Replacements in a minibinder against CheW

The target is the chemotaxis protein CheW from Pseudoroseomonas. Its site is a largely nonpolar surface of strands and proline-rich loops, with an arginine alongside. The binder is a 63-residue minibinder that meets it with two helices.

Target sequence: MPQSSSAFHVPPARAQRILEQRTRDLAERGQVVAERPLPPMLICALGEELCGLSLEDVARVVPDGPCAPLPGAPPALLGLMGARGQAFLLLDLALALGRGQPARPGGHVLLLRHAAPRFAIRVDRVTGVQAPQSLPPDPHAGPGPLSGHALLPSAAPRPVLLGLIDTARLLHPFLPAAQTLGA

Starting binder sequence: SSNMTKEEKIEEFSKAFSKVLKEFKKIQKEEGKDVDDEEIEEQVQDMEDQYPEFLEVYLHLTQ

Predicted structure:
């Protein structure tokens, strides 16, 4: 039963090279499979994860600010906020994605182009706009708001993984159910 | 929390919405800018026009 790293007798520098090689191998396999550029996306952080949203879905990024809570609402619906002369239902992106912790306050809010009603999304921070590289469709993809993953170009030795947000799927649980509208 | 009547939900929603409107108007006055009064009223009306859609979502989510 191994009890410590000394039980394997692997020097720390060798262990680091092994981890770096495995990281490089995974990145190369992803690059070989599919590497077409996607349109530029807004990149945001949630803890140690990165998420991307289509620029077509985001009208503006503003600093996080006050929110009027709505009692009894689901935890991911933080409340009502105003920004740039408009009202928005403010969602916590981390909670809407099913994470156990909310986004950190004091970061950024994404004002979405969606109307009827207007939504905004709190994130830890926006890091920039980048054109990610596509990956093959995830065969395990569910109906949730993460539609897949992509790779961000990086000056570092390995690419960075990006979770792709489908805005319509993200908002769907917070909208009244669509009834039979074909009358 | 989860035992609110529909009337209580509407009251809480209206309080939250009024706070948003009040904060918007306060910011306009505090900035001391020569913002056109008609533009401010249009923005307030635009926000008020969204009230029924926001309320519908809140009532749906708190059933």
């Amino acid at each position: 039963m191994p009890q410590s790293s000394s039980a394997f007798h692997v020097p720390p520098a060798r262990a680091q090279r092994i981890l770096e090689q495995r990281t490089r191998d995974l990145a190369e396999r992803g690059q070989v499979v599919a590497e077409r550029p996607l349109p530029p996306m807004l990149i945001c952080a949630l803890g140690e994860e990165l998420c991307g949203l289509s620029l077509e879905d985001v009208a503006r990024v503003v600093p996080d600010g006050p929110c009027a809570p709505l009692p009894g609402a689901p935890p991911a619906l933080l409340g009502l906020m105003g920004a740039r002369g408009q009202a928005f239902l403010l969602l916590d992106l981390a909670l809407a994605l099913g994470r156990g912790q909310p986004a950190r306050p004091g970061g950024h809010v994404l004002l979405l182009r969606h109307a009827a009603p207007r939504f905004a999304i709190r994130v830890d921070r926006v890091t920039g706009v980048q054109a990610p590289q596509s990956l093959p469709p995830d065969p395990h993809a569910g109906p949730g708001p993460l539609s897949g993953h992509a790779l961000l170009p990086s000056a570092a030795p390995r690419p960075v993984l990006l979770g792709l947000i489908d805005t319509a799927r993200l908002l769907h649980p917070f909208l009244p159910a669509a009834q039979t509208l074909g009358a | 929390s989860s035992n609110m009547t529909k009337e209580e939900k509407i009251e809480e929603f209206s309080k939250a919405f009024s706070k948003v409107l009040k904060e918007f108007k306060k910011i306009q006055k505090e900035e001391g800018k020569d913002v056109d009064d008609e533009e401010i009223e249009e923005q307030v009306q635009d926000m008020e026009d969204q009230y029924p859609e926001f309320l519908e979502v809140y009532l749906h989510l708190t059933q």

All structures and binding changes here come from computation, not laboratory measurement. Each trial makes replacements in the working design, the best binder so far, and only a predicted improvement is carried forward. Target residues are marked as such; all others are the binder's.

Q: Do E56->L and T62->N together weaken or strengthen the binder's predicted grip?

A: They weaken it. On helix 2, E56 rests against target P176, which leucine only grazes. N62 keeps the contact with target G72 and adds a hydrogen bond to the backbone of target P71, but the pair still falls short.

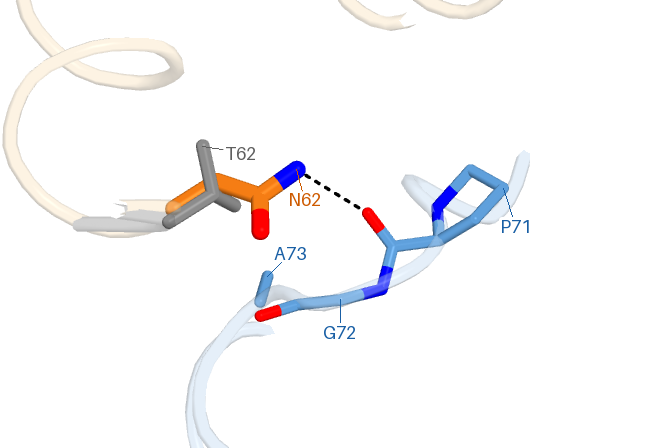
T62->N near target P71, G72 and A73, with the old side chain gray, the new one orange and target residues blue. These views use one predicted model apiece and draw its polar contacts as dashes; only those that persist from model to model count as bonds in the text.

Q: Is the variant with F17->I and Y58->R likely to gain or lose affinity?

A: It is predicted to lose a great deal. F17 on helix 1 lies against target L80 and A87, while Y58 on helix 2 covers target L70 and P71 and hydrogen-bonds to the latter's backbone. The variant cannot be placed reliably, so its contacts are unknown. Removing two rings and bringing charge to a nonpolar patch is a plausible cause.

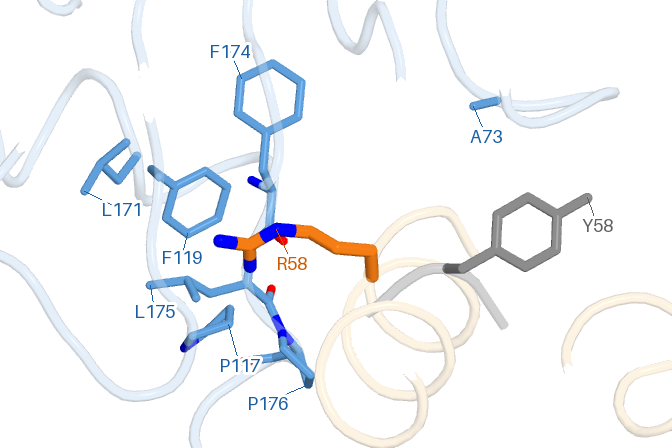
Y58->R, laid onto the earlier design's pose, with target A73, P117, F174 and P176.

Q: If Y58->L and H60->N were made, would the binder be expected to lose grip?

A: Yes, it would loosen. Leucine lacks tyrosine's hydroxyl, loses the bond to target P71 and only skims target L70, A73 and L77. N60 still meets target P176. The binder shifts, and F13 and F17 leave target L80, suggesting that the tyrosine helps set its position.

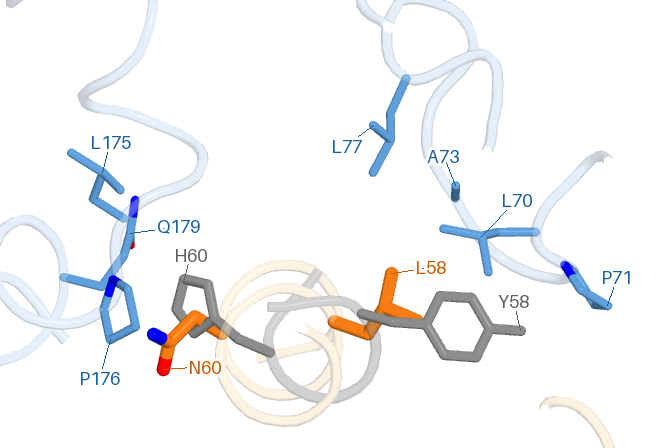
H60->N and Y58->L with target L70, P71, L77 and P176.

Q: Are E12->H and Q43->F worth making?

A: Probably, yes. A gain in binding is predicted, and both enter the working design. H12 on helix 1 touches target P71 as glutamate does. On helix 2, Q43 reaches only target G85, whereas F43 spreads over target G82, G85 and Q86; glycines leave backbone exposed, which may suit a flat ring. Nearby, D46 gains a hydrogen bond to the backbone of target A87 and a salt bridge with target R118. Neither replacement is tested alone.

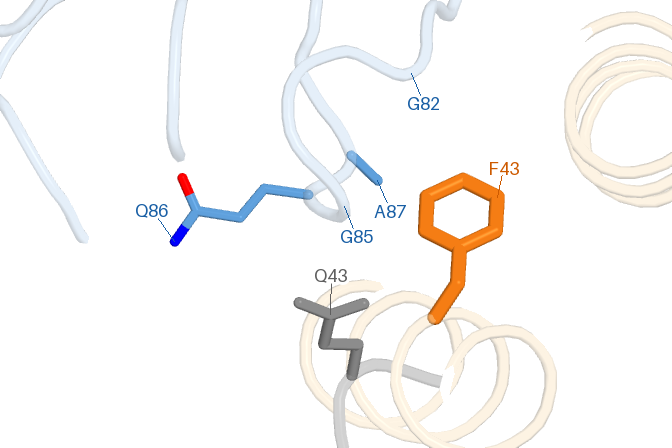
Q43->F with target G82, G85, Q86 and A87.

Q: Which tag fits the prediction for D46->E with E56->P: better, worse or tie?

A: Worse. E46 lacks aspartate's links to target A87 and R118, P56 leaves target P176, and F43 loses part of its footing. Proline may distort helix 2, which carries all these positions, so the glutamate is not necessarily at fault.

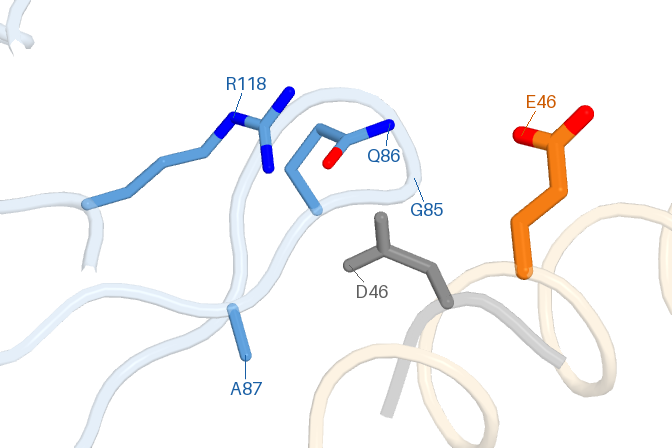
D46->E with target G85, Q86, A87 and R118.

Q: Is predicted binding stronger or weaker with A16->Y and K19->V?

A: Neither; it is about equal. On helix 1, tyrosine turns alanine's faint contacts into firm ones and hydrogen-bonds to the backbone of target A68 and L80. However, V19 gives up lysine's contact with target A68, and F13 and V20 lose target L80. Gains and losses may cancel.

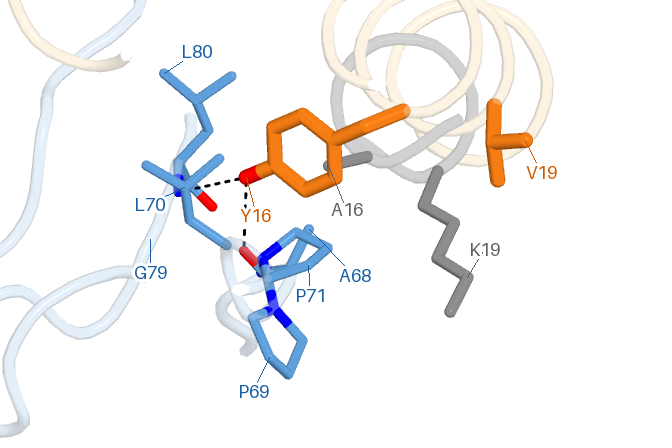
A16->Y and K19->V with target A68, P69, L70, P71 and L80.

Q: Would F17->Y with H60->F weaken or strengthen the modelled grip?

A: Neither, it is essentially unchanged. Y17 meets target L80 just as phenylalanine does. F60 extends histidine's contact with target P176 to target F174 and L175, a wider footprint that brings no evident benefit.

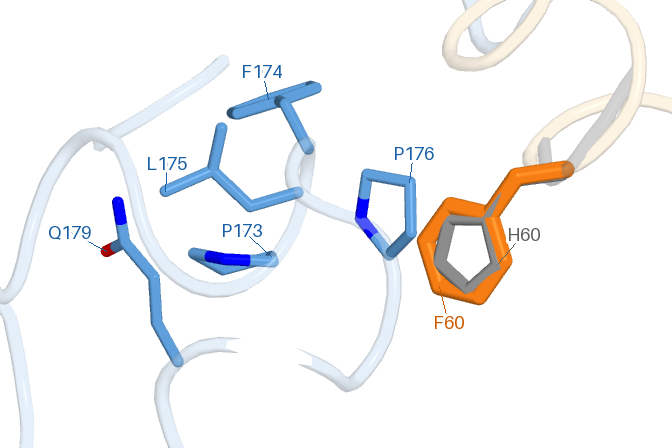
H60->F with target P173, F174, L175 and P176.

Q: Should a variant carrying F24->Y and F43->W be expected to gain or lose affinity?

A: It is expected to lose affinity. Y24 on helix 1 gains a hydrogen bond to the backbone of target G85. But W43 only brushes that glycine and lets go of target G82 and Q86, while D46 loses its bond to target A87. Tryptophan may be too bulky to lie as phenylalanine does.

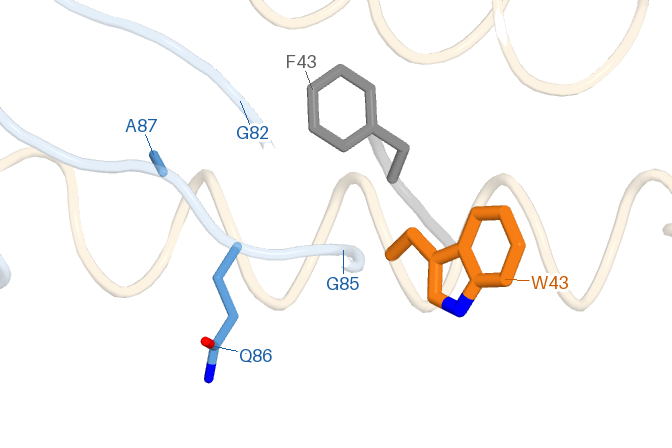
F43->W with target G82, G85, Q86 and A87.

Q: With F54->L and V57->F, would the binder lose grip?

A: Yes, its predicted grip would loosen. F54 on helix 2 spans target L80, A87, F88, L89, P117 and R118, of which leucine retains only L89. F57 keeps target P117 but trades target L89 for A116 and P176. A ring one helical turn along apparently cannot stand in for the central one.

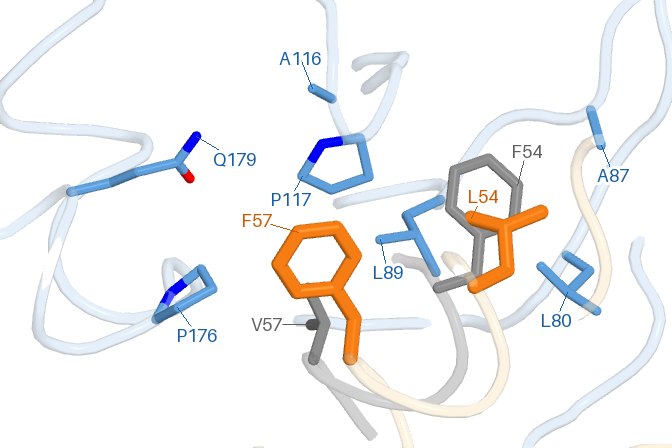
F54->L and V57->F with target L80, A87, L89, P117 and P176.

Q: How about A16->V with F24->S: worth it?

A: Probably not; binding is predicted to fall. Valine firms up alanine's light contact with target L70, while serine loses phenylalanine's slight touch on target G85. F13, V20 and E23 also lose contacts, so helix 1 may sit less well.

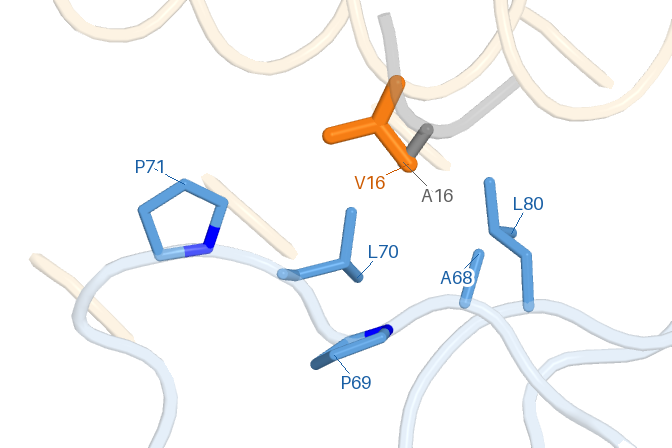
A16->V with target A68, P69, L70, P71 and L80.

Q: Better, worse or tie: how is F13->V with F17->L predicted to fare?

A: Better, and both join the working design. V13 only skims target L70 and L80, which F13 presses against, and L17 keeps target L80. The new contacts appear on helix 2, where Q50 and H60 hydrogen-bond to the backbone of target R118 and P173, respectively. Smaller side chains on helix 1 may let its neighbour settle differently, though the local contacts alone do not explain the gain.

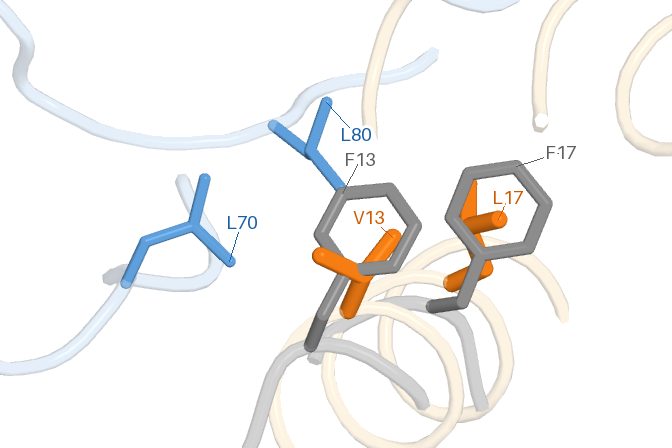
F13->V and F17->L with target L70 and L80.

Q: Which word fits computed binding after D46->E and E53->A: stronger or weaker?

A: Neither; it stays about level. This time E46 keeps the hydrogen bond to target A87 and the salt bridge with target R118, so either acid seems to serve here. A53 on helix 2 loses target A116 but still meets target P117.

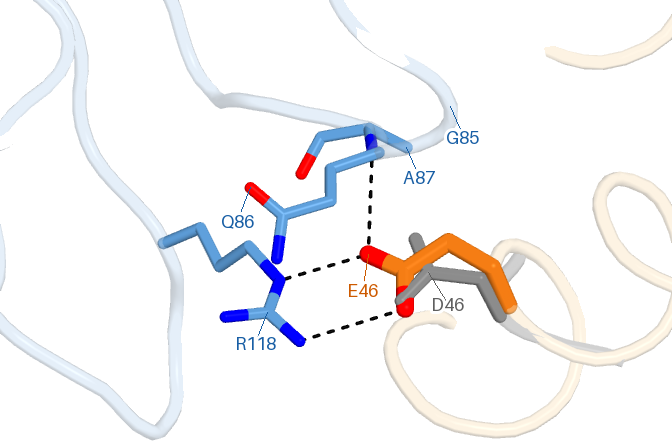
D46->E beside target G85, Q86, A87 and R118.

Q: Do I10->V and E53->A weaken or strengthen the hold on the target?

A: Neither, the predicted hold is much the same. Position 10 on helix 1 has no lasting target contact with either side chain. Alanine again keeps target P117, suggesting that the charge of E53 is dispensable.

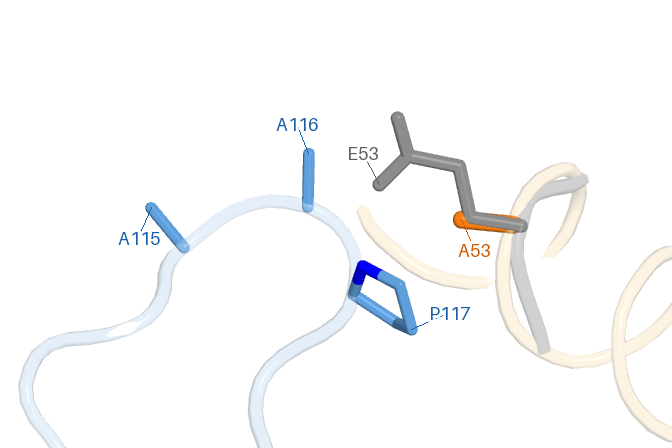
E53->A with target A115, A116 and P117.

Q: Is affinity likely to rise or fall with A16->Y and F43->S?

A: It is predicted to fall sharply. Y16 hydrogen-bonds to the backbone of target L80, and S43 to that of target G85. Yet serine abandons target G82, Q86 and A87, and L17, K19 and V20 lose contacts too. Since A16->Y is part of an earlier tie, suspicion falls on losing the F43 ring, although the surrounding residues now differ.

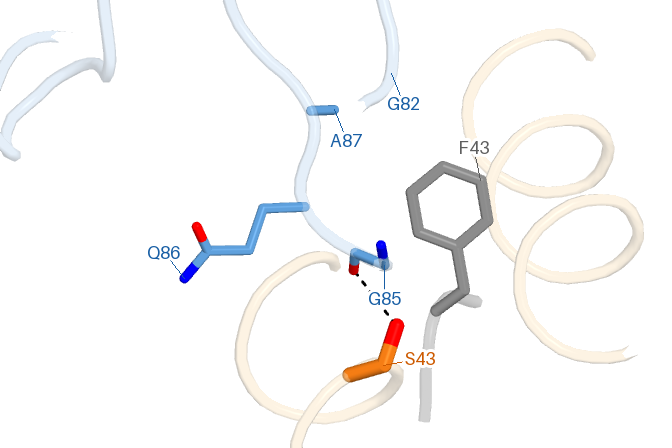
F43->S with target G82, G85, Q86 and A87.

Q: If S1->K and L61->Y were made, would the grip slip?

A: Yes, it is predicted to loosen. Position 1, at the chain's tip, makes no stable target contact either way. Y61 on helix 2 keeps leucine's contacts with target P74 and F174 and bonds to the backbone of target P173 and F174. Meanwhile H60 loses its bonds to target P173 and L175, so tyrosine may displace a useful neighbour.

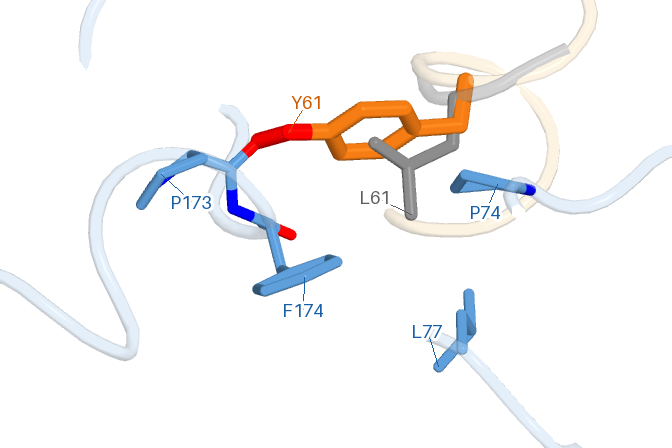
L61->Y with target P74, L77, P173 and F174.

Q: Is it worth introducing N3->G and D46->E?

A: Not for binding; no change is expected. Neither residue at loop position 3 engages the target steadily, and E46 again preserves aspartate's links to target Q86, A87 and R118.

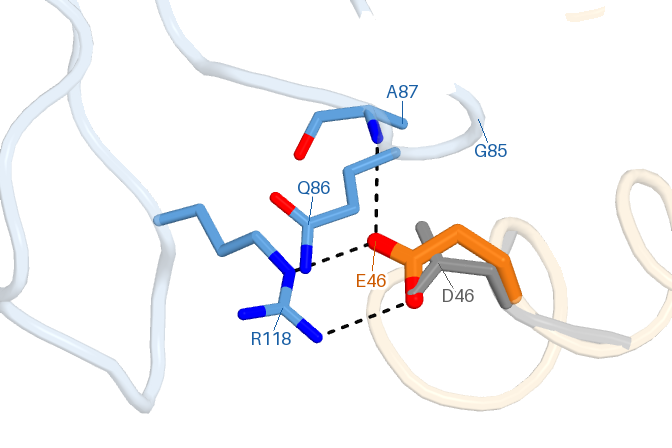
D46->E near target G85, Q86, A87 and R118.

The best design overall carries E12->H, F13->V, F17->L and Q43->F. It is predicted to bind better than the start, and its interface is modelled with confidence.

Final binder sequence: SSNMTKEEKIEHVSKALSKVLKEFKKIQKEEGKDVDDEEIEEFVQDMEDQYPEFLEVYLHLTQ

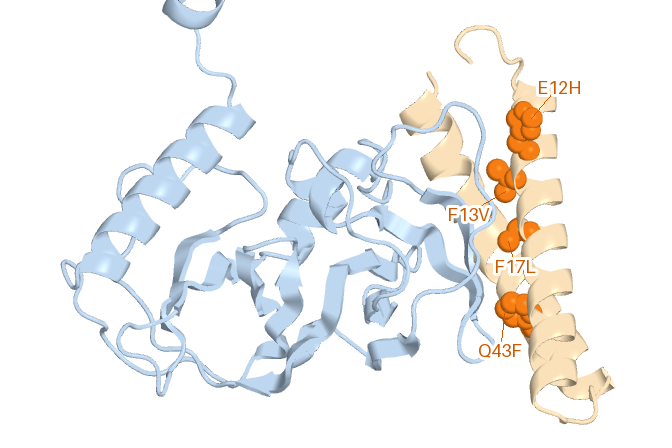
The whole final complex, with the target pale blue, the binder pale orange and side chains that differ from the start as orange spheres.

Because every trial pairs its replacements, preferences at single positions are inferences. The predictions favor aromatic anchors on helix 2: F43 over target G82 and G85 to A87, F54 on the patch around target L80 and L89, and Y58 against target L70 and P71, with its backbone hydrogen bond. They also favor an acid at 46, facing target R118, and keeping the moderately sized, nonpolar V57 and L61. On helix 1, they favor V13 and L17 together over two phenylalanines, with V20 resting on target L80 and M81. Positions 3, 10 and 53 appear tolerant.

The predictions weigh against variants with serine or tryptophan at 43, leucine at 54, leucine or arginine at 58, proline or leucine at 56, or tyrosine at 61. A new hydrogen bond repeatedly brings no predicted gain when existing contacts are lost alongside it.